Scientist: A phenylalanine on a strand of our target, integration host factor subunit beta, meets two helices of an 83-residue minibinder.

The target sequence is: MRKADLINQISDKTGIPKVDVLVTLETMFKEVKSSLAAGENIYIRGFGSFITKKRAAKIGRNIKKNIAVEIPEHFIPAFKPAKEFMQEIKSSKNIKENSEKGDENEEMA

The starting binder is: GLSAAEAIEQAFGLIIKVFLESYKFHSYKDAGNAFANFMVEFFKEIFGGELSDDDIKEMRKDERAGTIEFFSKFFAEIKKKNQ

Here is the predicted structure of the unmutated complex.
């Protein structure tokens, strides 16, 4: 799904003009970046959390030189869905029918 | 209408719905994988040049694990209620 398709669907469902949806999403993306770069999580009621996860320091390889390089500990971004977000998914009629059709082959990736 | 925050909340709900409709012949595990890949691309767009290829690989692993667990718990609850 493309960003433009998402914007169109949000606009159609909410009545918010497409331009306003676009500006809102891009502003949110920038705020997520700046907040997480500052070490501050973002908690959105009914949605989930944008957080950071710590990666331990490790020894990597410089492939071109085949030498060991120390990679210091650092943080990567992650998203944790909230329980309320599950309720939003639950209200979708199409999801329930598709899940029952796929259940007998749950081991399939 | 809706506030910007409410529109964003509904946007992620629609993202899930669209992904699940795209996989209507597959399990919710497959839909969870597709959503995890979307979240990884979302973070790559925001943090792009600040994430190494190894960071992206670990991030993909984490998002897949968390998303599959989330969707599996959700649909186990639905299956239990329908029985």
């Amino acid at each position: 799904m493309r960003k433009a398709d998402l914007i169109n669907q949000i606009s159609d469902k909410t009545g918010i003009p497409k331009v306003d949806v676009l500006v809102t999403l891009e502003t949110m993306f920038k705020e997520v970046k700046s907040s997480l770069a500052a070490g501050e999580n973002i908690y959105i009621r009914g949605f989930g959390s944008f957080i950071t996860k710590k990666r331990a320091a490790k020894i990597g390889r410089n492939i071109k030189k085949n030498i060991a390089v120390e990679i210091p500990e650092h943080f990567i971004p992650a998203f944790k869905p909230a329980k309320e977000f599950m309720q939003e998914i639950k209200s979708s009629k199409n999801i329930k029918e598709n899940s029952e059709k796929g259940d007998e082959n749950e081991e399939m990736a | 209408g809706l506030s910007a925050a409410e529109a964003i909340e509904q946007a992620f709900g629609l993202i899930i719905k669209v992904f699940l409709e795209s996989y209507k012949f597959h399990s919710y595990k497959d839909a969870g994988n597709a959503f995890a890949n979307f979240m990884v691309e979302f973070f790559k767009e925001i943090f792009g040049g600040e994430l190494s290829d190894d960071d992206i690989k670990e991030m993909r692993k984490d998002e897949r694990a968390g998303t599959i667990e989330f969707f599996s718990k959700f649909f186990a609850e639905i299956k239990k209620k329908n029985q």

Colleague: Every structure and effect here comes from a computed model of the interface, rather than from measurement.

Scientist: The first trial makes the binder replacements I16V+E63Q. I16 rests on target F85, and E63 hydrogen-bonds to the backbone of target F79, that strand phenylalanine. Does predicted binding improve or worsen?

Colleague: It improves, and this becomes the parent sequence for further replacements. The binder shifts, V16 meets target F47, and Q63 keeps the hydrogen bond while packing against F79. A neutral amide may suit that greasy neighborhood, though either replacement could be responsible.

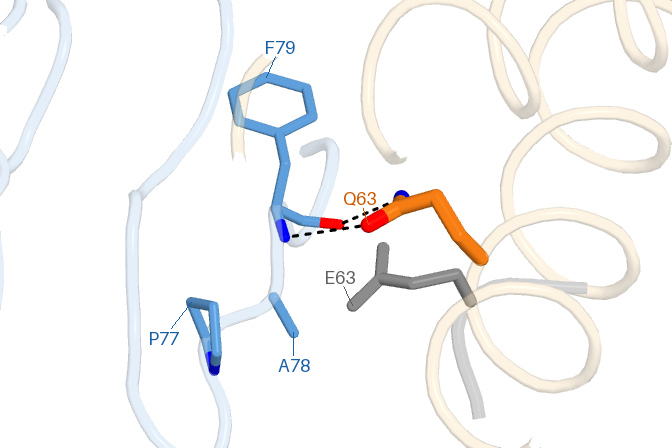
E63Q beside target P77, A78 and F79, with the old side chain gray, the new one orange and target residues blue. In every panel, a dashed line is a polar contact in that particular model; only those that persist from model to model count as bonds in the text.

Scientist: Binder F12 contacts target I44, F47, F50 and F79, D62 pairs with target K53, and Q63 bonds to target F79. Is F12Y+D62Q+Q63V a downgrade?

Colleague: Yes, a predicted downgrade, so the parent sequence stays. In a shifted pose, Y12 trades target F79 for M28, Q62 touches K53 without a salt bridge, and V63 only grazes F79. Losing both polar links probably hurts.

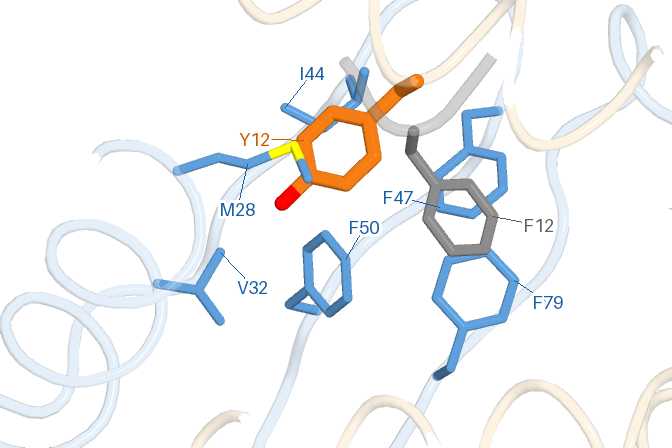
F12Y among target M28, I44, F47, F50 and F79.

Scientist: Could V18L+D54E+K81S tighten the modelled hold? V18 lies against target Q9, I10 and K13, D54 forms salt bridges with target R55 and K58, and K81 has no regular partner.

Colleague: No, the expected hold is far looser. The binder cannot be placed reliably, so no contacts explain the loss.

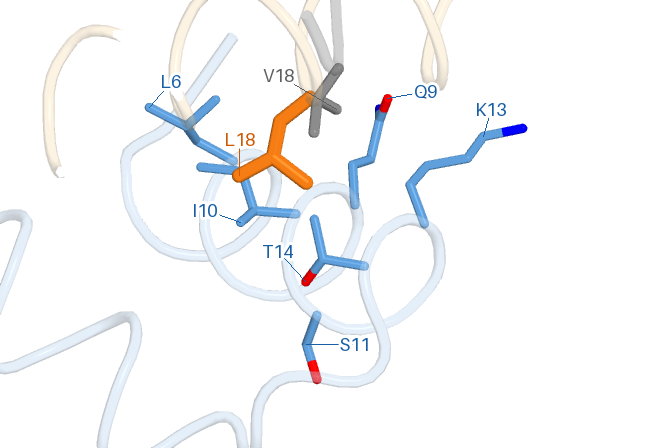
V18L, overlaid on the parent's pose, near target Q9, I10 and K13.

Scientist: What does E9K+E21R+D54N do to predicted affinity? E9 touches target I44 and R45, E21 grazes target K13, and D54 pairs with target R55 and K58.

Colleague: It reduces it, and the pose is uncertain. Each replacement removes an acid near basic target residues, so a poorer charge match is plausible.

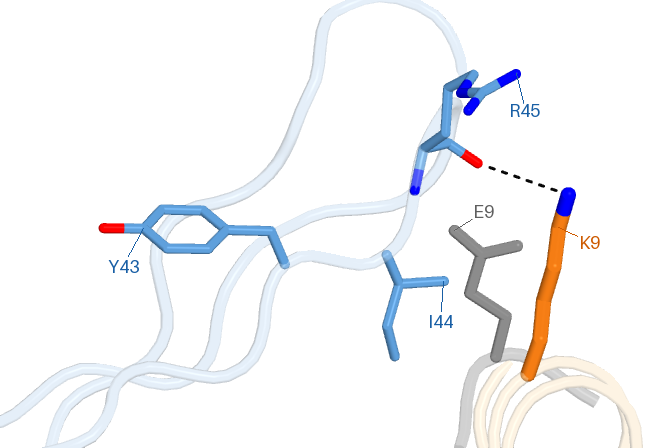
E9K beside target Y43, I44 and R45.

Scientist: Would E9F+F43Y+E77F be preferred over the parent sequence? E9 meets target I44 and R45, F43 nestles among target F50, P77, A78 and F79, and E77 has no lasting contact.

Colleague: No, the parent is predicted to bind better. F9 reaches a hydrophobic patch around target M28, V32 and I42, while Y43 bonds to the backbone of target A78. The pose shifts, and both Y43 and binder F12 lose target F79, which may outweigh those gains.

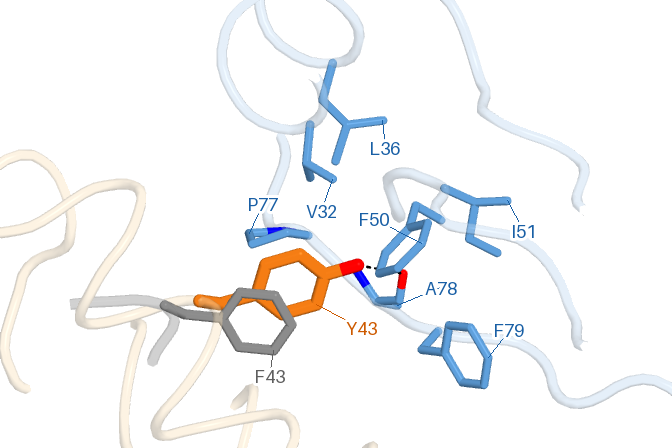
F43Y among target F50, P77, A78 and F79.

Scientist: Binder D54 pairs with target R55 and K58, while D55 pairs with R55, hydrogen-bonds to target H74 and touches target I76. Does D54W+D55L improve or worsen computed binding?

Colleague: It worsens it greatly, leaving no dependable pose. Hydrophobic side chains cannot form those salt bridges, which likely matters on this basic stretch.

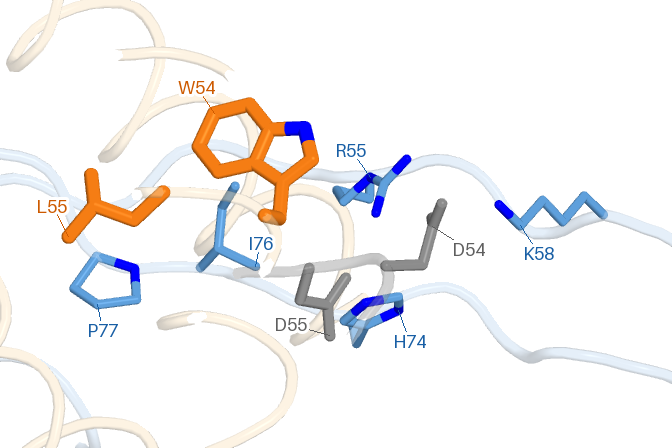
D54W+D55L, overlaid on the parent's pose, near target R55, K58 and H74.

Scientist: Should A11V+D55T count as a downgrade? A11 sits against target T24 and M28, and D55 engages target R55, H74 and I76.

Colleague: Yes, the prediction is a downgrade. The binder moves, V11 meets target L25, and T55 merely brushes I76. The lost salt bridge and hydrogen bond may be responsible, or the added bulk at binder position 11.

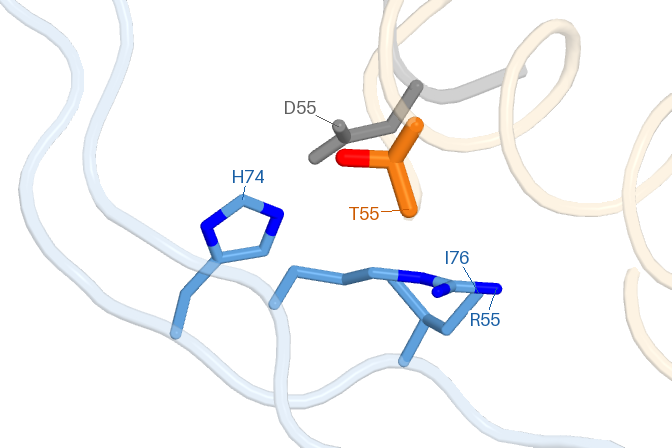
D55T beside target R55, H74 and I76.

Scientist: Could A5Q+F74V give a tighter hold? A5 has no steady partner, and F74, on the binder's third helix, leans on target F85 and I89.

Colleague: Yes, a much tighter predicted hold, making this the parent sequence. Q5 hydrogen-bonds to the backbone of target Y43, and V74 fits against target M86, I89 and K90. Binder L20 and E21 also gain backbone hydrogen bonds with target N94. Glutamine's reach, valine's compactness or both may help.

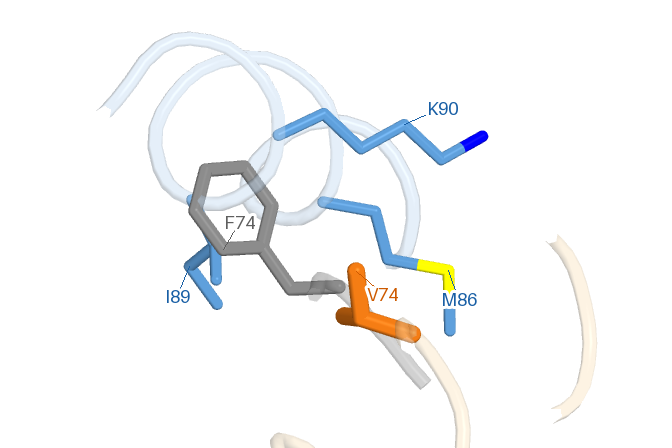
F74V near target M86, I89 and K90, with the old binder overlaid on the new pose.

Scientist: Binder Y28 touches target I89 and I95 and makes a backbone hydrogen bond with target E97, while E77 skims target M86 and K90. What does Y28F+E77I do to affinity?

Colleague: It reduces predicted affinity. F28 keeps the same neighbors without the hydrogen bond, and I77 only skims M86. That missing bond, or losing an acid near K90, could account for it.

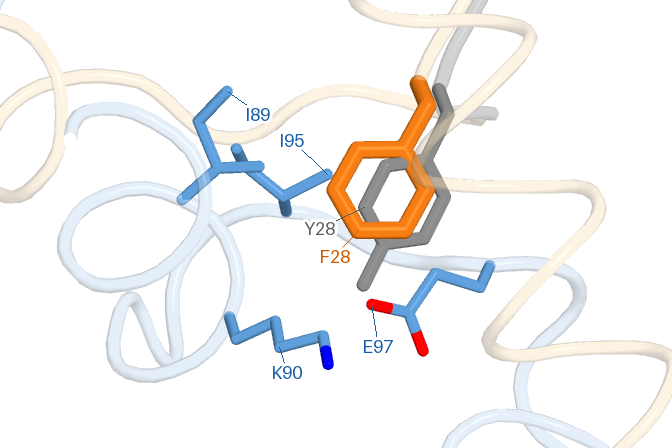
Y28F beside target I89, I95 and E97.

Scientist: Would F43L+E77M be preferred? F43 occupies the patch of target F50, P77, A78 and F79, and E77 lightly touches target M86 and K90.

Colleague: No, the parent is expected to bind far better. M77 remains peripheral, L43 loses F79, and binder Q5 and E9 lose hydrogen bonds to the target backbone. Leucine may underfill the space the ring occupied.

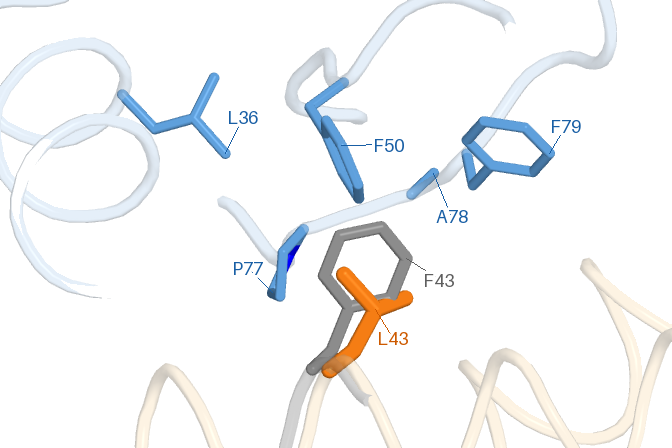
F43L among target F50, P77, A78 and F79.

Scientist: Does Q10I+I15S+L51Y improve or worsen binding? Q10 has no stable contact, I15 meets target L6, L25 and M28, and L51, in a binder loop, just reaches target P77.

Colleague: It improves predicted binding, and this becomes the parent sequence. I10 still lacks a partner, S15 retains only L6, and Y51 lies against target I76 and P77. Binder A4 and A7 gain target E31 and T27, respectively. The ring's broader packing may help, but its contribution isn't isolated.

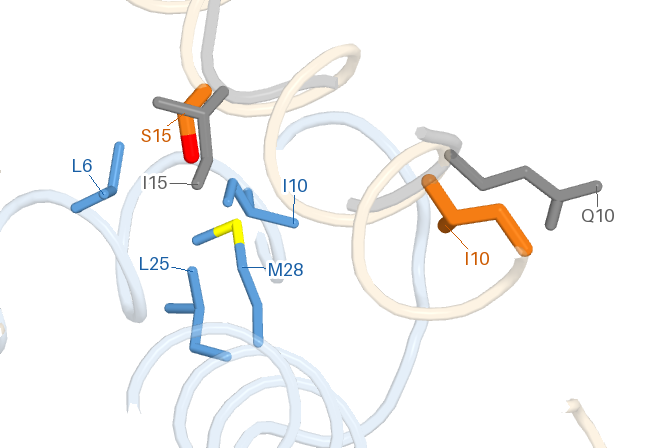
Q10I+I15S with target L6, I10, L25 and M28.

Scientist: Is E21Q+A31Y a step down? E21 has a salt bridge with target K13 and a backbone hydrogen bond with target N94, and A31 touches target I95.

Colleague: Yes, a computed step down. Q21 keeps both neighbors but loses the salt bridge. Y31 still meets I95, while binder F25 loses target N94 and I95. The missing charge or crowding by tyrosine could explain it.

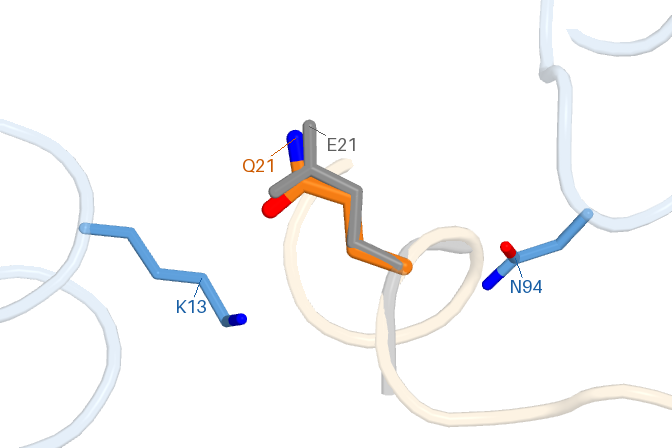
E21Q beside target K13 and N94.

Scientist: Could F12Y+E21S+F43Q strengthen the hold? Both phenylalanines contact target F50 and F79, and E21 pairs with target K13.

Colleague: No, the modelled hold is much looser, with no trustworthy placement. Polar groups probably suit that hydrophobic surface poorly, and serine cannot preserve the salt bridge.

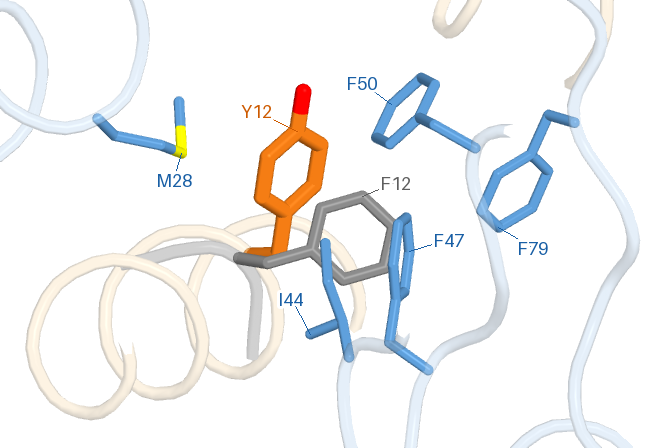
F12Y with target I44, F47, F50 and F79.

Scientist: What happens to affinity with F35L+D54A? F35 spans target F79 and F85, and D54 pairs with target R55 and K58.

Colleague: Predicted affinity falls sharply. L35 keeps only F85, A54 has no lasting contact, and binder Y28 lets go of target I89, I95 and E97. Lost ring packing and lost charge pairing may both contribute.

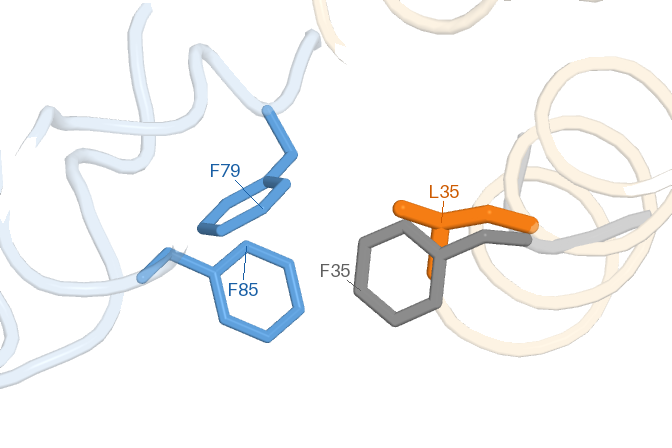
F35L beside target F79 and F85.

Scientist: Binder A11 faces target T24, L25 and M28, E21 pairs with target K13, and M39 touches target F50 and F79. Would A11I+E21K+M39V be the better choice?

Colleague: No, the parent's computed binding is far better. I11 swaps target T24 for I10, K21 keeps just its backbone bond with target N94, and V39 loses F50. Charge reversal near K13 and valine's shorter reach are plausible costs.

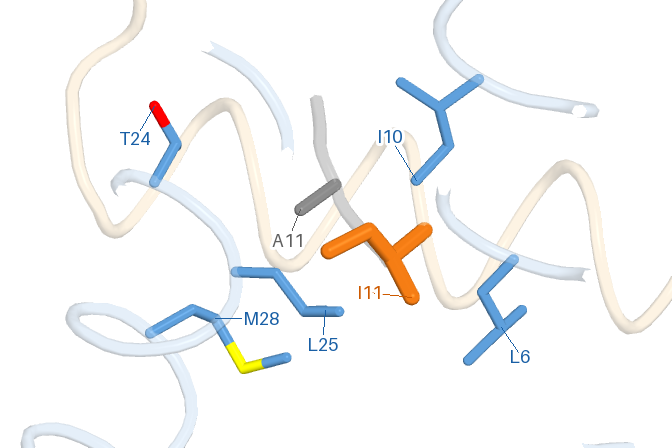
A11I among target I10, T24, L25 and M28.

Scientist: Does V18I+D62E improve or worsen binding? V18 contacts target M1, L6, Q9 and I10, and D62 both packs and pairs with target K53.

Colleague: It worsens predicted binding. I18 exchanges target M1 and L6 for K13, E62 keeps only the salt bridge, and binder S22 loses its hydrogen bond to target Q9. Even one extra carbon at each position may disturb the fit.

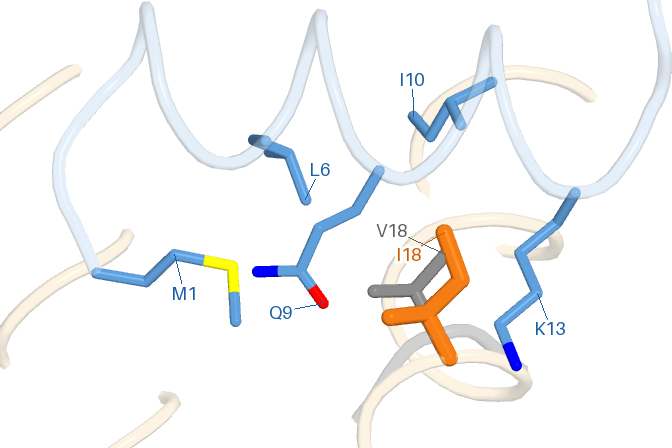
V18I among target M1, L6, Q9, I10 and K13.

Scientist: Which design ranks best overall?

Colleague: The one carrying A5Q+Q10I+I15S+I16V+L51Y+E63Q+F74V, predicted to bind far better than the start, with a confidently modelled interface.

Its sequence is: GLSAQEAIEIAFGLSVKVFLESYKFHSYKDAGNAFANFMVEFFKEIFGGEYSDDDIKEMRKDQRAGTIEFFSKVFAEIKKKNQ

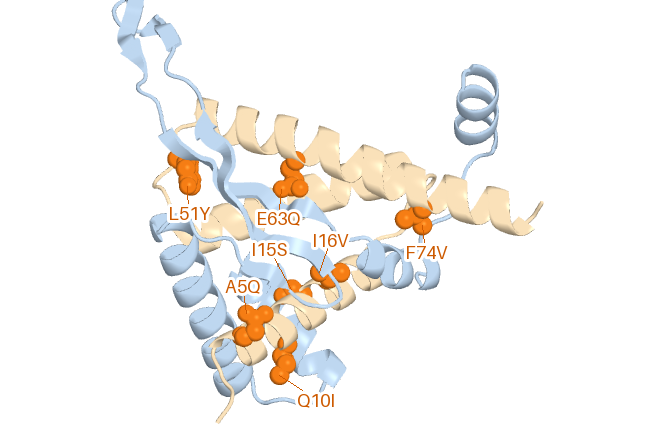
The final complex, with the target pale blue, the binder pale orange and side chains that differ from the start as orange spheres.

Scientist: What does this target want from a binder?

Colleague: Replacements always came in groups, so single-position preferences are inferences. The predictions favor a hydrophobic center, with binder F12, F35, F43 and M39 around target F79. Around it they favor acids facing basic residues: binder D54 and D55 at target R55, D62 at target K53, and E21 at target K13.

They also favor binder glutamines at 5 and 63 that reach the target backbone, tyrosine at 51 over target I76 and P77, and compact side chains, with alanine at binder 11 and valine at 16, 18 and 74. They argue against shrinking the central phenylalanines or making them polar, removing or lengthening those acids, and adding bulk at binder positions 11 and 18.